# A helical minibinder on a MerR family regulator

The surface covered in this study belonged to a MerR family transcriptional regulator from Actinomycetota. It ran along a long helix, where aliphatic side chains lay among amides and charged groups, and extended to a short turn at one end and part of the C-terminal tail at the other. All structures and binding outcomes described here were computed predictions, and none was measured experimentally.

Target sequence: MQKKQEAVYIISVAAELAGVHPQTLRIYERKGLIEPFRTPGGTRRYSDEDLARLGLIQELTSAGVNLEGVRRILQLQNENDRLRTQVERLRRLLGEAEARYAGSPPAATPMGRQGTRNLPDILRDLSL

The binder was a 64-residue minibinder with two helices joined by a loop.

Starting sequence: GVEKALRKFRRILREALRLERELKRKQRAGAPDREIYRTLMAFLRTLDRLDAANEELTAVLRAA

In silico complex, binder last:
Amino acid sequence: MQKKQEAVYIISVAAELAGVHPQTLRIYERKGLIEPFRTPGGTRRYSDEDLARLGLIQELTSAGVNLEGVRRILQLQNENDRLRTQVERLRRLLGEAEARYAGSPPAATPMGRQGTRNLPDILRDLSL
Amino acid sequence: GVEKALRKFRRILREALRLERELKRKQRAGAPDREIYRTLMAFLRTLDRLDAANEELTAVLRAA
């Protein structure tokens, strides 16, 4: 994780920017809603990504979602993000495979060995 | 409201995750390419539905 270079805000600044008390940030960390970077000295540092997550937490609590529900929603969003990354990668690989074989002779059916030759390799490249 | 949109999003996400596992299983078992392709297309279609459900959830959260 490369959060260390992007985590610049100390807890007091992060709390001010998020509009919460610093103790609230400690509670969020304890409940697993955020995971700030810890310097070697143990000081918490927050990234811009952490601030965006804090904004989402505040939006959900304002809509009446308790913190356990917030934690669950954040987990679902993380899975959604991972899946969207997989979709983008898969669509790119399929597009490249189709472009690579666009000039292939039609000696067999388009769905024959040529049409699906890259599918096993593409599927192997999924980090499933 | 929020709860209804969240239930819909969660349901579609679970289906997408199931299809991902099925795709991995078929790949490892050496299933015919046609079967793998069908599962992949179903997975991609479900992810399109998930994107729509996410947009709906976001709209409901902003209205609340």

Each variant was compared with its parent, the best design up to that point. All changes were made in the binder.

## The ends of the binder's helices

The first variant carried Lys24→Arg, late in the first helix. The starting design had no reliable placement on the target, so no partner could be assigned to the lysine. The variant scored below its parent and was set aside. Its placement was uncertain too, leaving no contacts to explain why one positive side chain fared worse than the other.

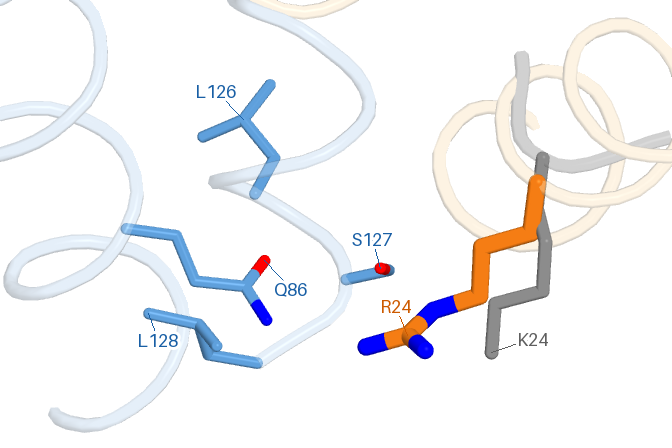
Lys24→Arg, with the old side chain in gray, the new one in orange, and target Gln86, Leu126, Ser127 and Leu128 in blue. In every panel, a dashed line is a polar contact in that particular model; a bond that most other predictions lack is treated as absent in the text.

Val2→Tyr and Ile36→Phe put aromatic rings near the start of each helix, again at positions with no assignable contacts. Predicted binding was improved, and this variant became the parent. The binder now took a defined position, with Tyr2 against target Val65, while Phe36 had no consistent partner. The tyrosine ring may have anchored one end of the binder by covering a hydrophobic side chain in the target's turn, although the two changes were not tested separately.

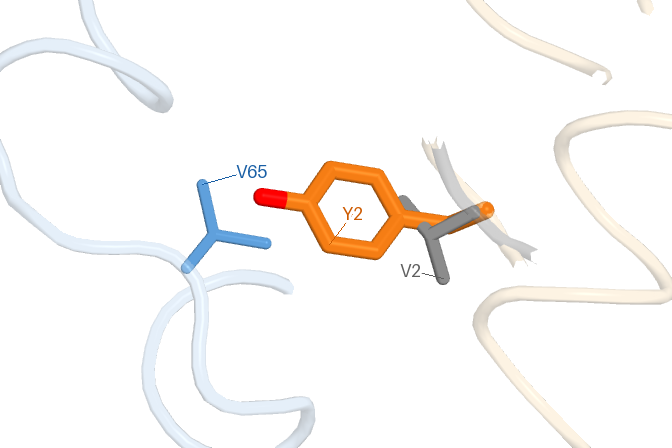
Val2→Tyr beside target Val65, with the old binder superimposed on the new pose.

## Along the target's long helix and its flanks

Ala16→Ser added a hydroxyl to a first-helix residue that only grazed target Leu83. Predicted binding was essentially unchanged, and the parent was retained. Serine made the same glancing contact, which suggested that this position lay too far toward the margin for a small gain in polarity to matter.

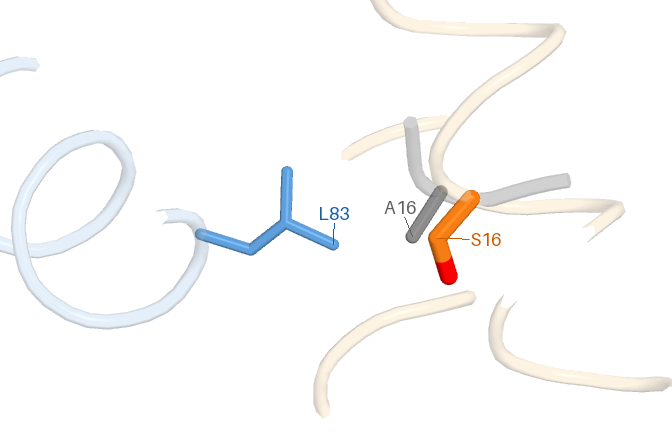
Ala16→Ser next to target Leu83.

The next variant combined Glu20→Arg with Leu61→Phe. Glu20 had formed a salt bridge with target Arg82, and Leu61, near the end of the second helix, had rested on target Leu60. The pair scored below the parent and was dropped. The binder could no longer be placed with confidence. Arginine would have faced a like charge, and phenylalanine might have crowded a site fitted to leucine, so either change could have been responsible.

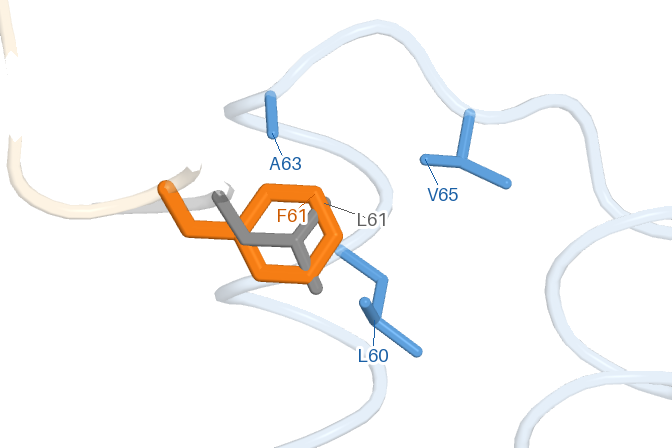
Leu61→Phe near target Leu60, Ala63 and Val65, with the variant superimposed on the parent's pose.

Leu61→Phe, at the contact with target Leu60, was also paired with Phe9→Met, which replaced a ring lying against target Leu76 and Asn80. Predicted binding was reduced, and neither change was kept. Once more no dependable pose emerged. The shared phenylalanine at position 61 was a natural suspect, but exchanging a broad, rigid ring for flexible methionine could have carried its own cost.

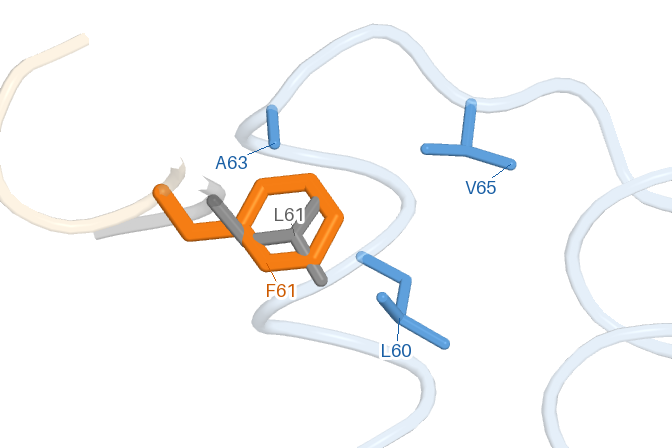
Leu61→Phe in the variant also carrying Phe9→Met, overlaid on the parent's pose beside target Leu60, Ala63 and Val65.

Leu40→Arg and Met41→Ser altered neighbors on the second helix. The leucine had touched target Leu94, while the methionine had just reached target Leu123. This variant scored below the parent, which stayed in place. Its position on the target was unresolved. A plausible reason was that charged and polar groups made poor partners for the target's leucines, which could not repay them for lost hydration.

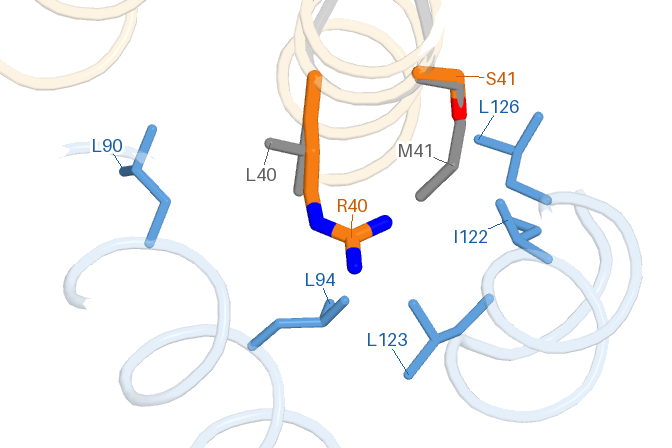
Leu40→Arg and Met41→Ser overlaid on the parent's pose, with target Leu90, Leu94, Ile122, Leu123 and Leu126.

## The start of the long helix and the adjoining turn

Arg10→Glu reversed a charge on the binder's first helix, where arginine had lain against target Leu76 and close to the positive charge of target Arg72. Predicted binding was greatly improved, and the variant became the parent. Glu10 kept the contact with Leu76 and formed a salt bridge with Arg72. Because this change was made alone, the gain could be assigned to it. Most likely it turned repulsion into attraction, while the glutamate's methylene groups still supplied nonpolar surface for the leucine.

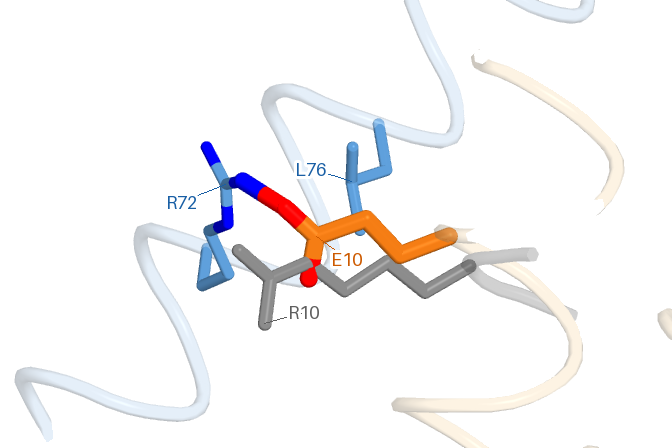
Arg10→Glu with target Arg72 and Leu76.

Ala64→Leu enlarged the binder's last residue, which had sat against target Ala63. The variant scored below its parent and was not carried forward. Leucine still touched Ala63, but distant contacts shifted. Binder Gln27 gained a hydrogen bond to the backbone of target Leu126, and target Arg124 gained a hydrogen bond with the backbone of binder Ala31 and a salt bridge with binder Asp33. Binder Leu40 lost its contact with target Leu90. The extra bulk may have shifted how the binder sat, and the added polar contacts evidently brought no net benefit.

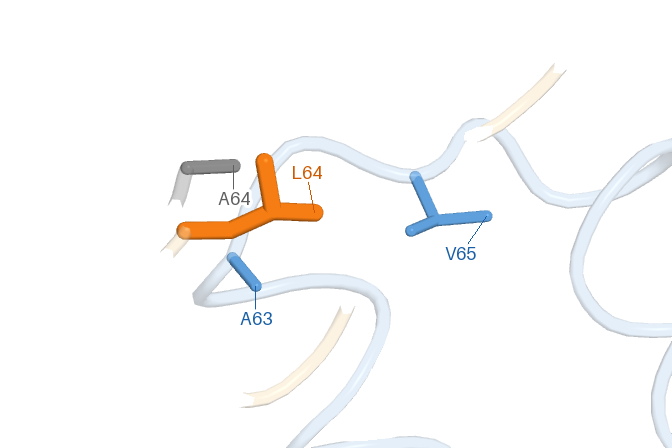
Ala64→Leu beside target Ala63 and Val65.

Leu6→Arg and Leu50→Phe replaced a leucine on each helix, the former in contact with target Ile73 and the latter with target Asn80. Predicted binding was sharply reduced, and the parent stood. No trustworthy arrangement of the complex remained. Burying a charge against isoleucine was probably costly, and a large ring beside Asn80 may have held the helices away from the target, but the pairing left their shares unknown.

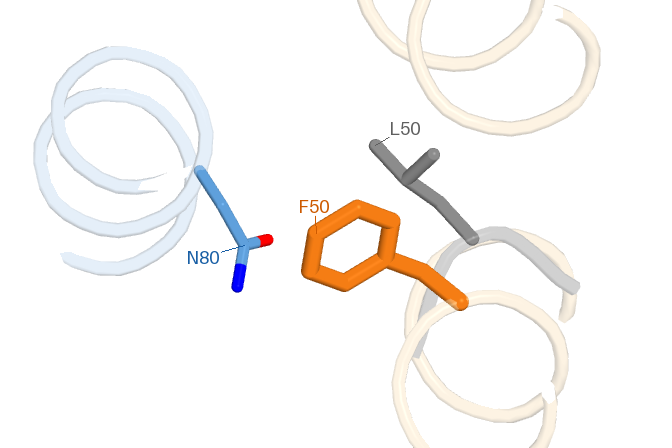
Leu50→Phe near target Asn80.

Ala64→Ile placed a β-branched side chain at the terminal contact with target Ala63. It scored below the parent, so alanine stayed. Isoleucine touched the same residue, and the contacts offered no explanation. Taken with the leucine variant, the result suggested that bulky aliphatic groups suited this terminus poorly.

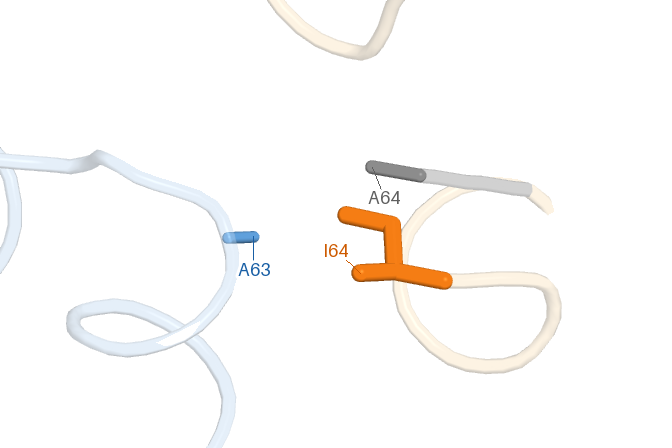
Ala64→Ile against target Ala63.

## The middle of the long helix

Leu47→Gln and Leu50→Ala changed successive turns of the binder's second helix. Leu47 had lain across target Leu83 and Val87, and Leu50 against target Asn80. The variant scored above its parent and replaced it. Gln47 preserved the hydrophobic contacts and added a hydrogen bond to Asn80, which Ala50 now only brushed. The first helix also engaged more fully, with binder Tyr2 reaching target Ile73, Phe9 reaching target Gln77 and Leu13 reaching target Asn80, although binder Leu40 parted from target Leu90.

Glutamine plausibly suited this mixed patch by offering its carbon stem to the aliphatic residues and its amide to the asparagine. Alanine may have made room for a closer approach, a reading consistent with the earlier variant containing Phe50. Neither change could be credited alone.

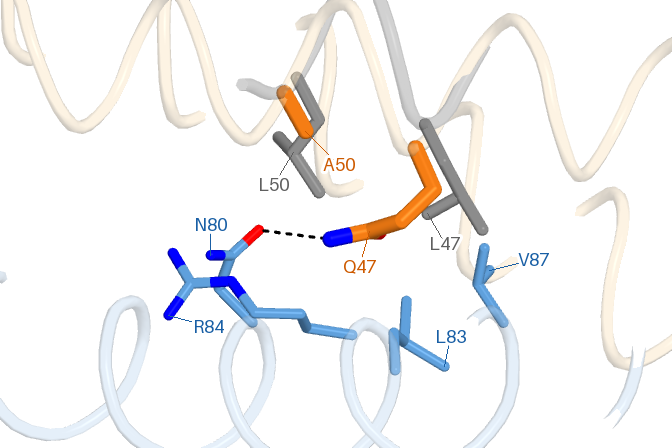
Leu47→Gln and Leu50→Ala with target Asn80, Leu83, Arg84 and Val87.

## The target's tail and the neighboring helical face

Gln27→Arg and Gly30→Ala lay just before and within the binder's connecting loop. Gln27 had touched target Leu128, whereas Gly30 had no lasting contact. The variant scored about level with the parent and was not adopted. Arg27 remained against Leu128 and donated a hydrogen bond to the backbone of target Leu123, while Ala30 found no regular partner. A bond at this edge may have done little more than replace one to water.

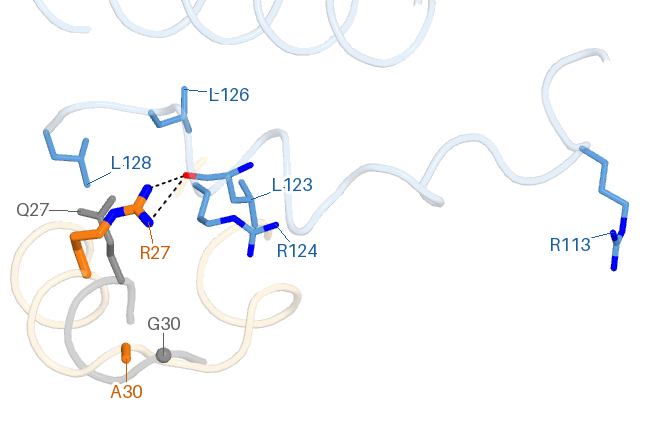
Gln27→Arg and Gly30→Ala with target Arg113, Leu123, Arg124, Leu126 and Leu128.

Lys24→Val was combined with Phe43→Leu. The lysine had stood near the like charge of target Arg82, and the phenylalanine had spanned target Leu83, Val87 and Leu90. Predicted binding stayed much the same, as did the choice of parent. Val24 met target Leu128, and Leu43 held Leu83 and Val87 but fell short of Leu90, which binder Leu40 now touched. Binder Asp33 traded target Leu119 for a salt bridge with target Arg124, the backbone of binder Leu44 formed a hydrogen bond with target Arg91, and binder Leu17 lost target Leu83. Relief of repulsion may have offset lost packing, or both changes may have mattered little.

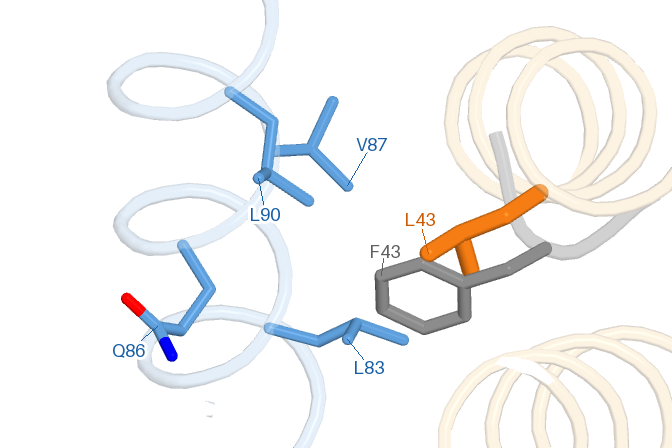
Phe43→Leu among target Leu83, Gln86, Val87 and Leu90.

Gln47→Asp put a shorter, charged side chain where glutamine had hydrogen-bonded to target Asn80 and touched target Leu83 and Val87. The variant scored on a par with the parent, and glutamine was retained. Aspartate kept the nonpolar contacts but exchanged the hydrogen bond for a salt bridge with target Arg84. Binder Asp48 also paired with that arginine, while binder Asp33 lost target Leu119. One polar interaction apparently substituted for another, so the bond from position 47 to Asn80 was not indispensable.

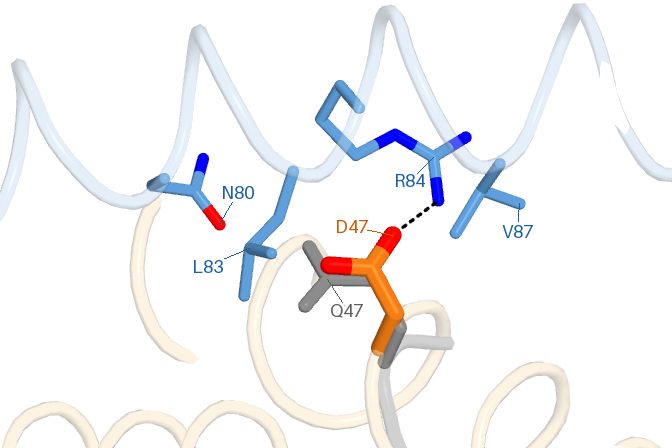
Gln47→Asp with target Asn80, Leu83, Arg84 and Val87.

## The outer edges of the interface

Asp33→Leu and Ala64→Ser affected opposite ends of the binder, where the old residues had touched target Leu119 and Ala63, respectively. Predicted binding was about the same, and neither change was taken forward. Leu33 lay against target Pro120 and Leu123, and Ser64 stayed on Ala63. Binder Tyr37 also reached Leu123, and binder Gln27 formed hydrogen bonds to the target backbone at Arg124 and Leu126. The tail seemed to accept several arrangements without a clear preference, and serine was probably small enough for the terminal site.

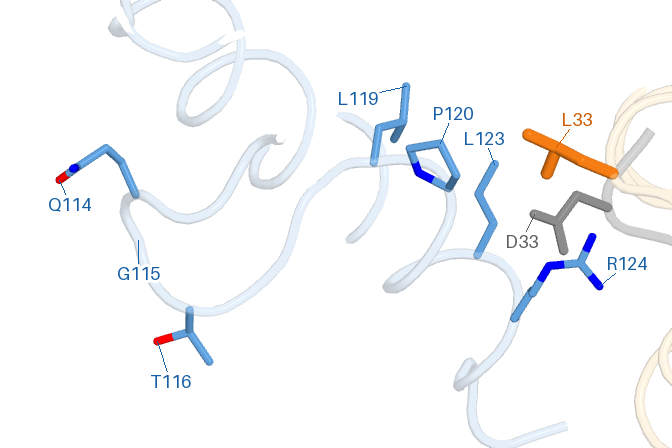
Asp33→Leu with target residues including Leu119, Pro120, Leu123 and Arg124.

Leu61→Val shortened the side chain resting on target Leu60. The variant roughly matched the parent, which was kept. Valine maintained that contact. Elsewhere, binder Tyr2 lost target Ile73, binder Tyr37 gained target Leu123, and binder Gln27 bonded to the backbone of target Leu128. A smaller aliphatic group thus appeared sufficient at a position where phenylalanine had been suspected of crowding.

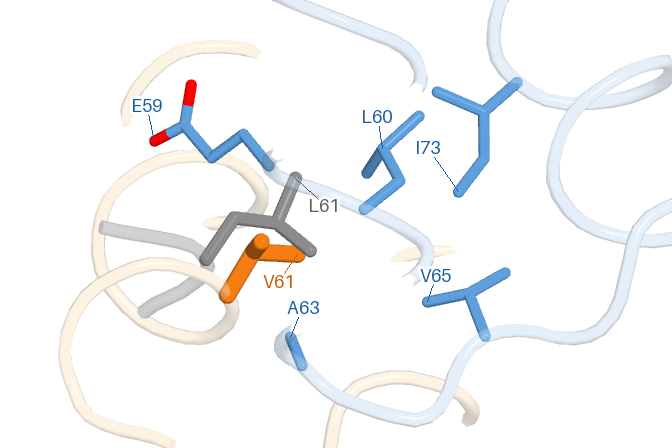
Leu61→Val with target Glu59, Leu60, Ala63, Val65 and Ile73.

## Either side of target Asn80

Phe9→Tyr and Gln47→Leu changed residues that approached target Asn80 from different helices. Phe9 had covered target Leu76, Gln77 and Asn80, while Gln47 had hydrogen-bonded to Asn80 and lain on target Leu83 and Val87. Predicted binding was reduced, and the variant was set aside. Tyr9 retained only Leu76, and Leu47 kept the nonpolar contacts without the hydrogen bond. Binder Tyr2, Gln27 and Asp33 also lost target Ile73, Leu128 and Leu119, respectively. The added hydroxyl may have displaced the ring, and leucine, unlike glutamine or aspartate, offered no polar group to the target. The two effects could not be separated.

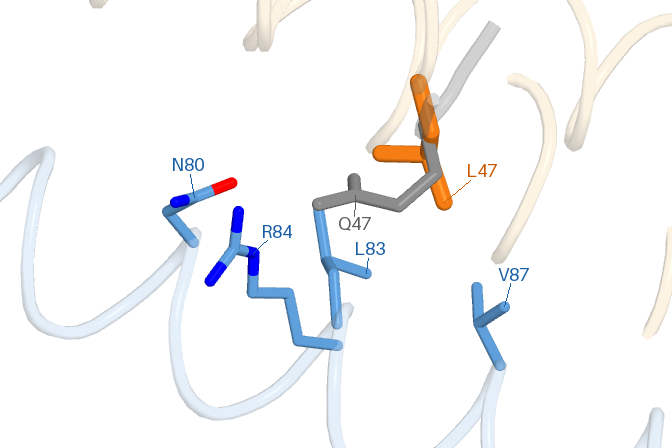
Gln47→Leu with target Asn80, Leu83, Arg84 and Val87.

## The whole interface

The best design was the variant that introduced Leu47→Gln and Leu50→Ala, having inherited Val2→Tyr, Ile36→Phe and Arg10→Glu. It scored far above the starting design, and its interface was predicted with confidence.

Final sequence: GYEKALRKFERILREALRLERELKRKQRAGAPDREFYRTLMAFLRTQDRADAANEELTAVLRAA

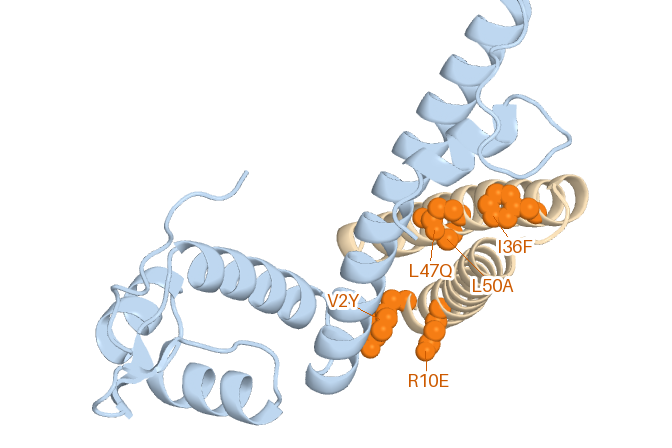
The final complex, with the target in pale blue, the binder in pale orange, and side chains that differ from the start as orange spheres.

The predictions favored a binder that laid hydrophobic side chains along the target's aliphatic stripe. At one end, binder Tyr2, Leu6, Leu57 and Leu61 covered target Leu60, Val65 and Ile73. Binder Phe9 and Leu13 met target Leu76, and binder Leu17, Leu40, Phe43 and Leu44 continued across target Leu83, Val87, Leu90 and Leu94, with binder Phe36 reaching target Leu123.

They also favored complementary polar groups beside that stripe. The clearest case was glutamate at binder position 10, opposite target Arg72. Binder Glu20, Asp48 and Asp51 likewise paired with target Arg82, Arg91 and Arg84, and binder Asn54 hydrogen-bonded to target Gln77, though none of these was tested alone. Near target Asn80, the preferred combination was glutamine or aspartate at binder position 47, alanine at 50 and phenylalanine at 9. Leucine or valine served at position 61, and a small residue at 64.

The predictions argued against a positive charge facing target Arg72 and against bulky aliphatic residues at the binder's C-terminus. With less certainty, since the changes came in pairs, they disfavored arginine at binder positions 6, 20 and 40 and phenylalanine at 50 and 61. Additional hydrogen bonds to the target's tail came with no improvement in predicted binding, which appeared to depend more on matching charge and shape along the long helix.